User: The target is a DUF503 domain-containing protein from a Gammaproteobacteria bacterium: MHAESLQIDFHLPGCRSLKEKRRRLARLRDKFGRVTNMAVCESGQNDLYDRAQWTFLAIASSEKIVQKTIQEVCEWSAHTLDATIVRVHREHIA

The starting binder is an antibody Fv: VH: EVQLQQSGPELVKPGASVKMSCKASGYKFYQLFIHWNKQSHGKSLEWIGYIFPNVDLTGYNHKFKGKATLTVDKSSSTAYMDVRTLTSEDSAVYYCGRKVGISKQYWGQGTTLTVSS VL: DVLMTQTPLSLPVSLGDQASISCRSSQTLDDDFGEAFLEWYLQKPGQSPKLLIYKEKNRLSGVPDRFSGSGSGTDFTLKISRVEAEDLGVYYCFQMDVGTYTFGGGTKLEIK

This is the structural model for those sequences.
């Protein structure tokens, strides 16, 4: 069994309200909250309009599957969200 | 503001390799998803791949896998592309580019590679 | 791989004309949310490509409102309502999917 966490800090240029922040990032929870081998939560910077921190936990029977899952989160987030990745932290859990 | 400065033109012989560079200036290098594209004379663009140095991720167009290798030097904020086993088909202008979210892009000026016997 | 077919390859116009450029993909570009990851670029001679439209229909800041993108599924169109001299060059569509990114063949917008 393999598990890794991925923490991503986002910057949302020009975002001036929590409602707009939720709109820009809604696709993130919808995209990855349905993945059966992943847990997803907003984990920090909740009171800032133009910042967000999200944490993903991936678990699988193979390290390759965990690594692919982590890569998909990073690629999808970087290319589809109206937000910029400003920090990423990976941590081996198991 | 981000600027991407690419290395100068290269004239090389078939069978050789070339390593071209893309130096980023401006805010925080580790935020760079750096893409590379090829444009042969009079033809469309082809996507080669990307590198995201923050977590050592790369993605390649299968057409260029084994042909092109993407690396970075974080200390100098420079991305590199190595193209091996050159043929005349590799003669092109090569662009590096950075995407910042979905609404901002920055492109280097291009590096012209000429492969000639 | 997703193939991107642009038509026409060359589009001669007079200044002030409307121009319409078509891009067709070999498979749907719509995401799970009904939006397409399709971009439009303009490349002028001797220059790097410049992004005009992202996610099918969203103009970049500073791009004139005479540019508009439309379409869904496999068929996409870039329209220029009144062509100006600064609009001349080669237009490319570009699609993005995880692990696959493909440009169209280009459309040269030029004076008659």
């Amino acid at each position: 069994m393999h598990a890794e966490s991925l923490q991503i800090d986002f910057h949302l240029p020009g975002c001036r309200s929590l409602k707009e922040k939720r709109r820009r990032l809604a696709r993130l929870r919808d995209k990855f909250g349905r993945v059966t081998n992943m847990a997803v939560c907003e984990s920090g910077q909740n009171d800032l309009y133009d910042r967000a921190q999200w944490t993903f936990l991936a678990i699988a029977s193979s390290e390759k599957i965990v690594q692919k899952t982590i890569q998909e989160v990073c690629e999808w987030s970087a290319h589809t969200l109206d937000a910029t990745i400003v920090r990423v932290h990976r941590e081996h859990i198991a | 503001e981000v600027q991407l400065q690419q290395s100068g033109p290269e004239l090389v012989k078939p069978g050789a390799s070339v390593k071209m560079s893309c130096k980023a200036s401006g805010y925080k290098f580790y935020q760079l998803f750096i893409h590379w594209n090829k444009q042969s004379h009079g033809k469309s663009l082809e996507w080669i791949g990307y590198i995201f140095p923050n977590v050592d991720l790369t993605g390649y167009n299968h057409k260029f896998k084994g042909k092109a290798t993407l690396t970075v030097d974080k200390s100098s904020s420079t991305a590199y592309m190595d193209v091996r086993t050159l043929t005349s088909e590799d003669s092109a202008v090569y662009y590096c580019g950075r995407k910042v979210g979905i609404s901002k892009q920055y492109w280097g000026q291009g590096t012209t590679l000429t492969v000639s016997s | 791989d997703v193939l991107m077919t642009q038509t026409p390859l060359s589009l001669p116009v007079s200044l002030g004309d409307q121009a319409s450029i078509s891009c067709r993909s070999s498979q749907t570009l719509d995401d799970d949310f009904g939006e397409a990851f399709l971009e439009w670029y303009l490349q002028k001679p001797g220059q790097s490509p410049k992004l005009l439209i992202y996610k099918e229909k969203n103009r970049l800041s500073g791009v004139p409102d005479r540019f508009s993108g439309s379409g869904s599924g496999t068929d996409f169109t870039l329209k220029i309502s009144r062509v100006e001299a600064e609009d001349l060059g080669v237009y490319y569509c570009f699609q993005m999917d995880v692990g696959t990114y493909t440009f169209g063949g280009g459309t040269k917008l030029e004076i008659k």

How does it sit?

Reply: H: and L: mark the heavy and light chains, each numbered sequentially, and target residues have no prefix. All structures and binding effects here are computed, and would need testing by experiment.

CDR-H2 lies against the target's Q71–E75 helical stretch and the strand bearing V88. CDR-H3 covers T80–D82 and T84, while H:F33, H:H35, L:M96 and L:Y101 surround H79. Acidic residues in CDR-L1 form salt bridges with R27 and R34.

User: What does H:L57F do?

Reply: It ranks far higher and becomes the running best. In CDR-H2, leucine rests against Q71 and C74. Phenylalanine keeps these and reaches I70 and R90, so its broad ring probably covers the surface between helix and strand more fully. H:Q31 also gains a hydrogen bond to the V86 backbone.

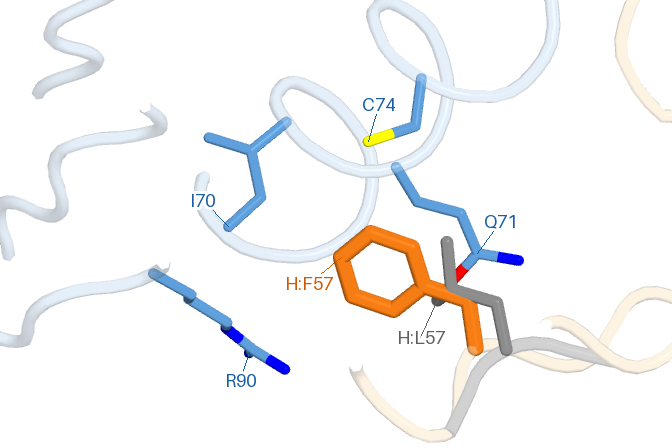
H:L57F beside I70, Q71, C74 and R90, with the old side chain gray, the new one orange and target residues blue. Dashes in these pictures mark polar contacts in a single prediction; the text counts only contacts that most of the models share.

User: How about H:G101I+L:D32P+L:K55T+L:D97N?

Reply: This variant ranks lower. In CDR-H3, isoleucine meets P13, D82 and A83 where glycine only grazes the target, and H:V100 gains a backbone hydrogen bond to T84. L:T55 takes a positive charge away from R27, and L:N97 gives up a faint contact with E75. Proline removes the L:D32 salt bridge to R34, a plausible cost, though no substitution is isolated.

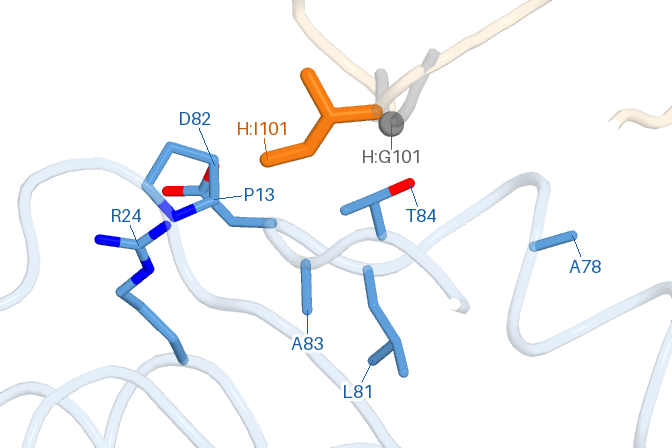
H:G101I with P13, R24, A78 and L81–T84.

User: And H:K99R+H:G101N?

Reply: The pair ranks higher and is carried forward. Both sit in CDR-H3. Arginine lies against H79, which lysine hardly reaches, and asparagine's amide hydrogen-bonds to T84. H:V100 also settles against T84, and H:I102 forms a backbone-to-backbone hydrogen bond with L81. Together they appear to seat the loop more closely.

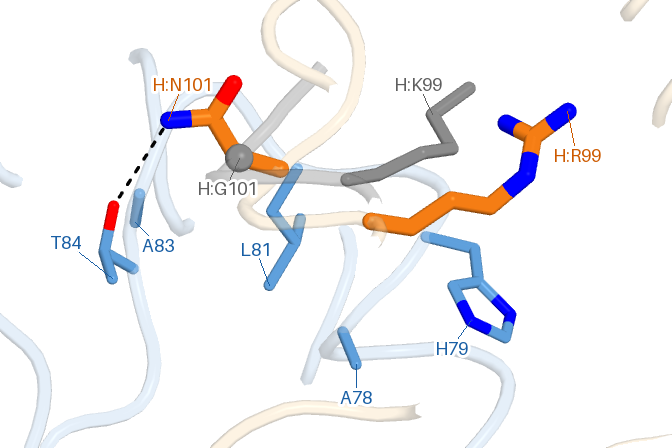
H:K99R and H:G101N with A78, H79, L81, A83 and T84.

User: What happens with H:F33L+H:V55T?

Reply: The design ranks lower. The H:F33 ring in CDR-H1 spans C74, E75, A78 and H79, whereas leucine keeps only A78. H:H35 also loses its hydrogen bond to H79, although H:F52 gains I85. Threonine still meets V88 as valine does, but brings a hydroxyl to a nonpolar partner. Either substitution could contribute.

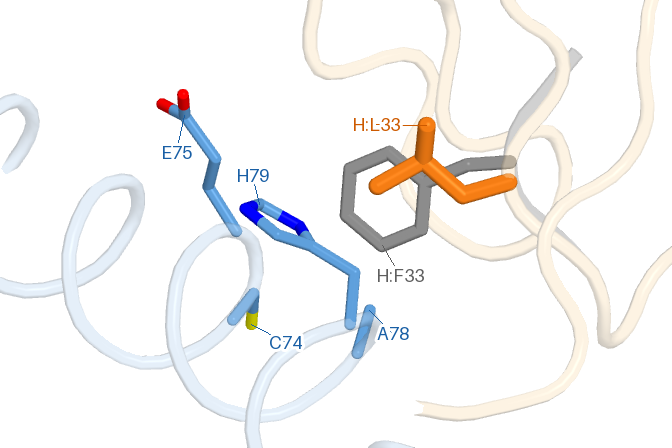
H:F33L against C74, E75, A78 and H79.

User: What of L:F33L+L:E35D+L:M96T+L:T100I?

Reply: It ranks below the running best. In CDR-L1, leucine keeps the ring's contacts with R27 and D30 and adds a backbone hydrogen bond to R27, while aspartate preserves the R27 salt bridge. In CDR-L3, neither residue at L:100 engages the target, and the short L:T96 loses methionine's contact with H79. That loss may matter, despite new contacts from H:I102 to H79 and L:K55 to T80.

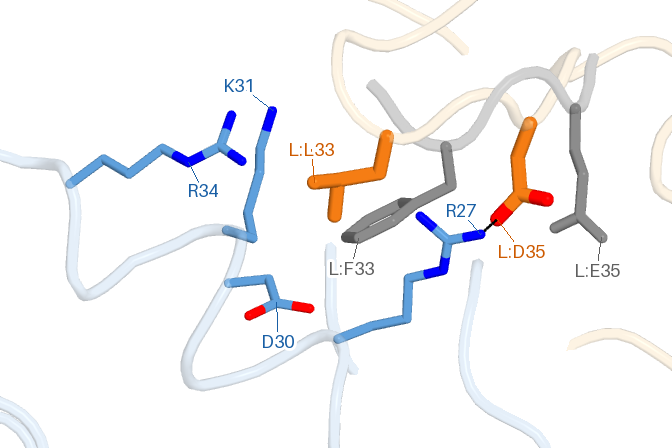
L:F33L and L:E35D near R27, D30, K31 and R34.

User: How does H:T58P+L:F37I fare?

Reply: It ranks far lower. The H:T58 backbone hydrogen-bonds to Q71, and that bond disappears with proline, which lacks a backbone NH and may distort CDR-H2. L:I37 touches T80, where phenylalanine has no lasting contact in the running best, and H:I102 reaches H79. Proline is a likely cause, but losing the light-chain ring could also hurt.

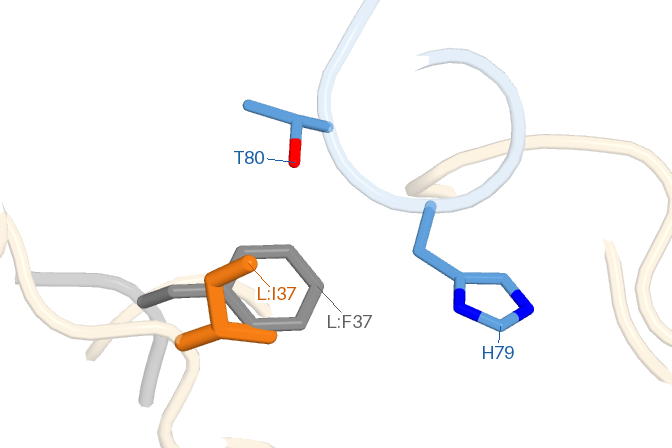
L:F37I beside H79 and T80.

User: And L:G99R+L:Y101L?

Reply: These CDR-L3 substitutions rank lower. L:Y101 hydrogen-bonds to E75 in the running best, and leucine, with no hydroxyl, loses touch with the target. Arginine might seem a good partner for E75, which glycine brushes, but it makes no stable contact to replace the lost bond.

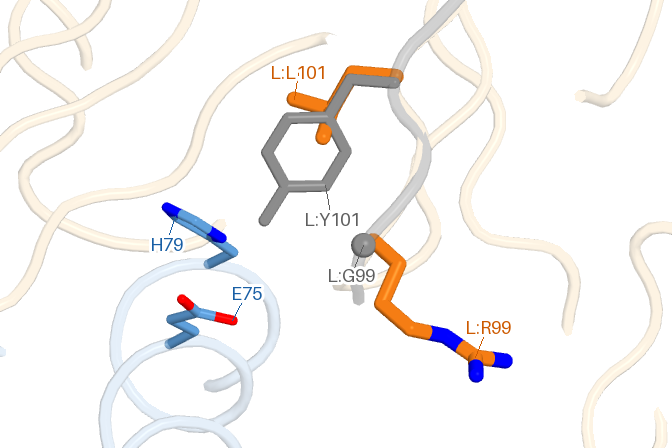
L:G99R and L:Y101L near E75 and H79.

User: What about H:N54E+H:V55F+H:T58I+H:I102V?

Reply: This set ranks higher and becomes the running best. Valine at H:55 touches only V88, while phenylalanine extends across L6, C74, V88, H89 and R90. H:E54 stays against V88, and H:I58 retains the backbone bond to Q71. H:V102 keeps isoleucine's hold on T80–D82, including the L81 backbone bond, and adds H79. The new ring is the most visible gain, though the credit belongs to the set.

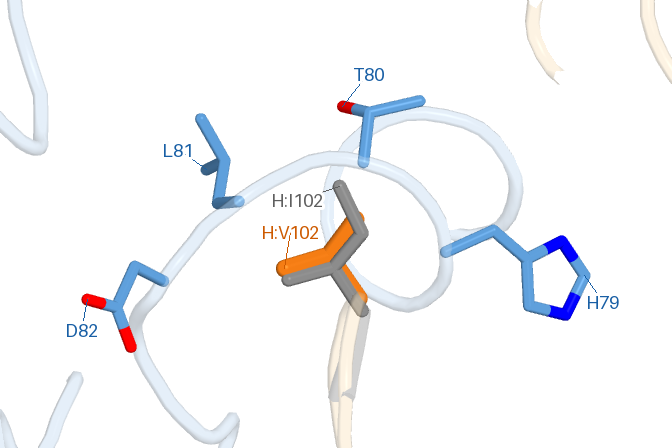
H:I102V with H79, T80, L81 and D82.

User: What does L:E35I do alone?

Reply: The ranking is essentially unchanged, so the running best stays. Glutamate's salt bridge to R27 gives way to a glancing contact, but L:K55 also stops sitting close to that arginine. The lost attraction and the relieved repulsion may cancel, or this bridge may simply contribute little.

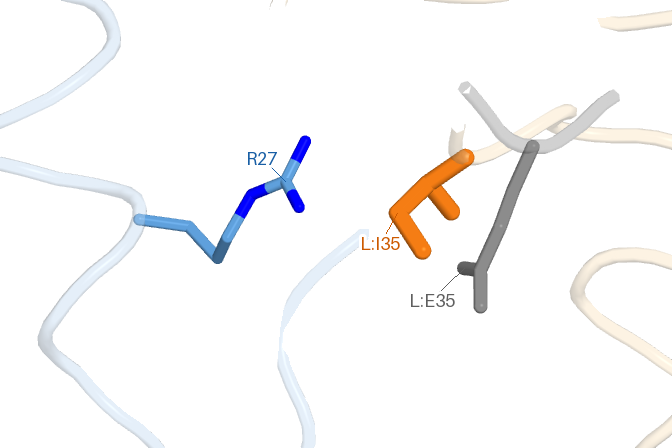
L:E35I beside R27.

User: How about H:L32M+H:H35R+H:Y50G+L:F37Y?

Reply: That combination ranks far lower. Glycine removes the CDR-H2 tyrosine that hydrogen-bonds to Q71 and E75. H:R35 fails to reproduce histidine's bond to H79, and H:M32 loses a marginal contact with I85. H:F33 leaves C74 and A78, and H:I58 loses its Q71 bond. L:Y37 trades contact with T80 for a hydrogen bond to W76, and H:Q31 bonds to the V86 backbone, but these apparently cannot offset the weakened grip on the helix.

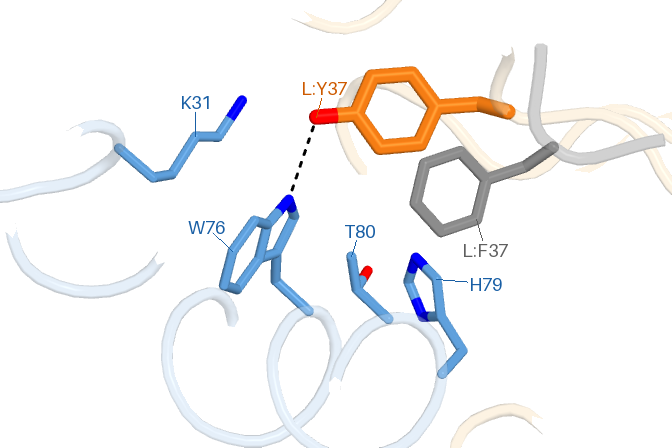
L:F37Y with K31, W76, H79 and T80.

User: And H:F33L+L:F37W?

Reply: The variant ranks far below the running best. Leucine holds E75 and H79 but loses C74 and A78. Tryptophan meets T80 as phenylalanine does, while H:V102 adds a backbone bond to H79 and L:Y101 also reaches that histidine. Both variants containing H:F33L cover less of the helix, suggesting the ring matters, although tryptophan's bulk could contribute here.

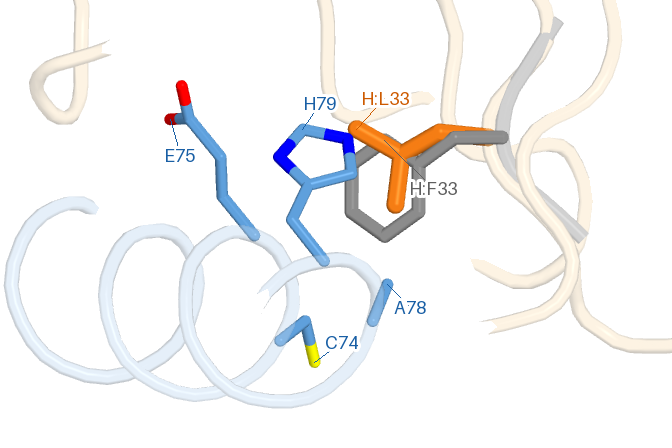
H:F33L with C74, E75, A78 and H79.

User: What about just L:F33L+L:E35D?

Reply: It ranks about level and is not carried forward. Leucine keeps R27, D30 and K31 and adds the backbone bond to R27. Aspartate retains its salt bridge, L:D31 loses its own, and L:Y101 gains packing against E75. This tolerance points to L:M96T or L:T100I as the cost in the earlier light-chain set, although the heavy chain has since changed.

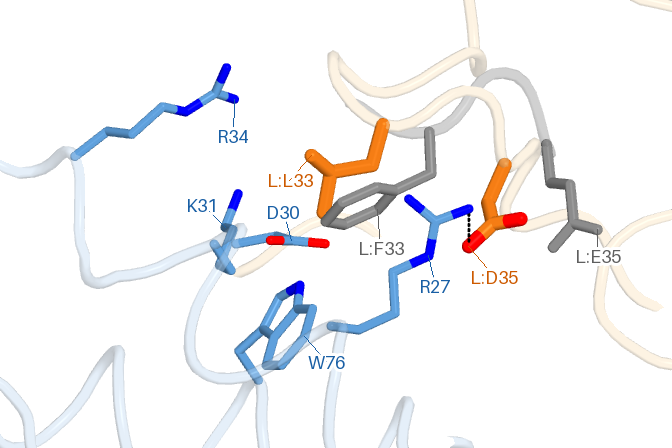
L:F33L and L:E35D with R27, D30, K31, R34 and W76.

User: How does H:H35Y+H:F55L compare?

Reply: It ranks lower. Leucine at H:55 retreats to V88 alone, giving up the ring's reach to L6, C74, H89 and R90. The larger tyrosine at H:35 loses histidine's hydrogen bond to H79, and H:F33 also leaves H79, though L:Y101 moves against it. Both the lost packing and the lost bond are plausible costs.

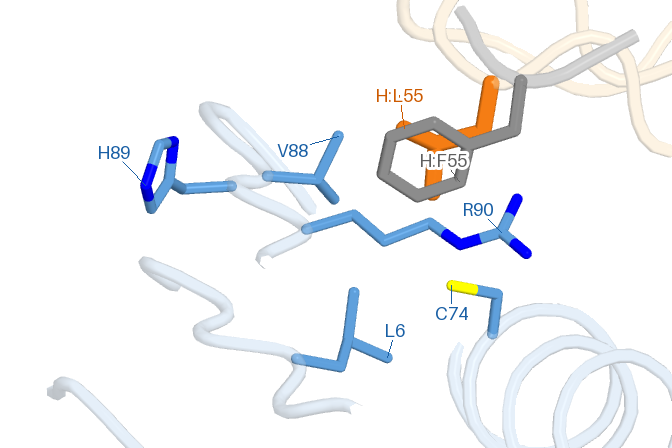
H:F55L with L6, C74, V88, H89 and R90.

User: And H:Y50I+H:F57I?

Reply: The pair ranks far lower. H:I50 still touches E75 but cannot make tyrosine's hydrogen bonds to Q71 and E75. H:I57 keeps Q71 while losing Q67, I70 and R90. The H:F33 contact with H79, the H:E54 contact with V88 and the H:I58 bond to Q71 go too, suggesting that branched side chains support this surface less well than the rings.

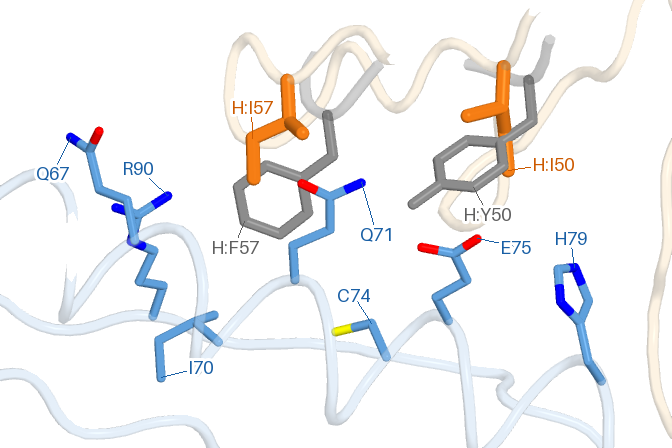
H:Y50I and H:F57I with Q67, I70, Q71, C74, E75, H79 and R90.

User: What does H:F52L do?

Reply: On its own, it ranks far lower. Phenylalanine bridges C74 on the helix and V88 on the strand, but leucine keeps only C74. Although H:Q31 picks up V88, H:F55 loses C74 and H:V102 loses D82. The ring therefore seems to position other binder residues as well as making its own contacts.

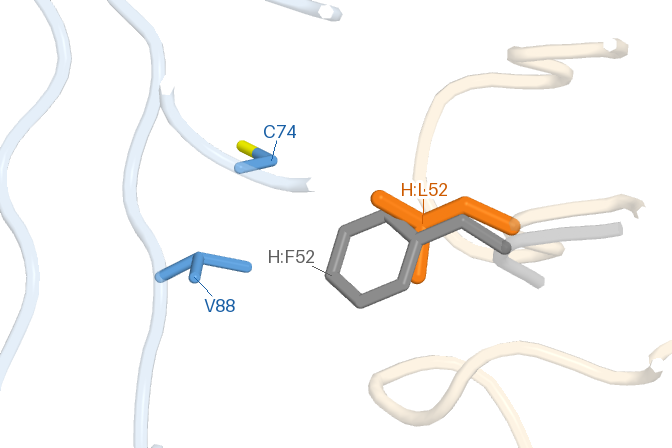
H:F52L beside C74 and V88.

User: Which design is best overall?

Reply: The one carrying H:N54E+H:V55F+H:L57F+H:T58I+H:K99R+H:G101N+H:I102V, with the light chain unchanged. It ranks far higher than the start, and its interface is predicted with confidence.

Its sequence is: VH: EVQLQQSGPELVKPGASVKMSCKASGYKFYQLFIHWNKQSHGKSLEWIGYIFPEFDFIGYNHKFKGKATLTVDKSSSTAYMDVRTLTSEDSAVYYCGRRVNVSKQYWGQGTTLTVSS VL: DVLMTQTPLSLPVSLGDQASISCRSSQTLDDDFGEAFLEWYLQKPGQSPKLLIYKEKNRLSGVPDRFSGSGSGTDFTLKISRVEAEDLGVYYCFQMDVGTYTFGGGTKLEIK

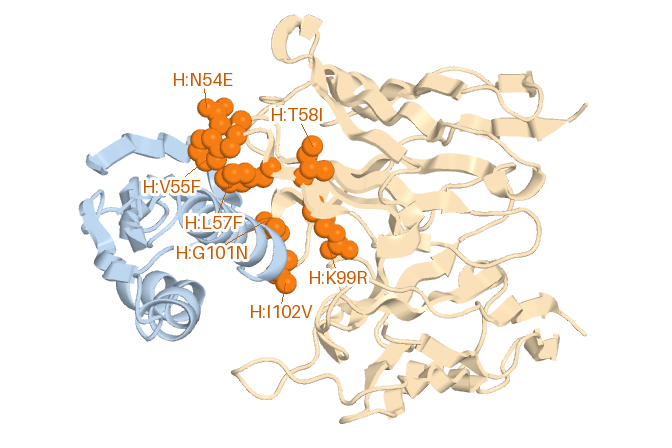
The final complex, with the target pale blue, the binder pale orange and side chains that differ from the start as orange spheres.

User: What does this target want from a binder?

Reply: The predictions favor aromatic rings over the surface formed by I70, C74, A78, V88 and R90. Phenylalanine at H:52 and H:57 has the clearest support, from single substitutions, while support at H:33 and H:55 comes from combinations.

Beside those rings, they favor well-placed hydrogen bonds: H:Y50 to Q71 and E75, the H:58 backbone to Q71, H:H35 to H79 and L:Y101 to E75. In CDR-H3, the preferred arrangement has H:R99 against H79, H:N101 bonded to T84 and a branched nonpolar residue at H:102 along T80–D82. L:M96 also appears worth keeping against H79.

The CDR-L1 contacts around R27 tolerate some change without a predicted gain. The models argue against shrinking the heavy-chain rings, putting proline at H:58 or enlarging H:35. Replacing L:F37 also warrants caution, since every variant that does so ranks far lower, though always with other substitutions.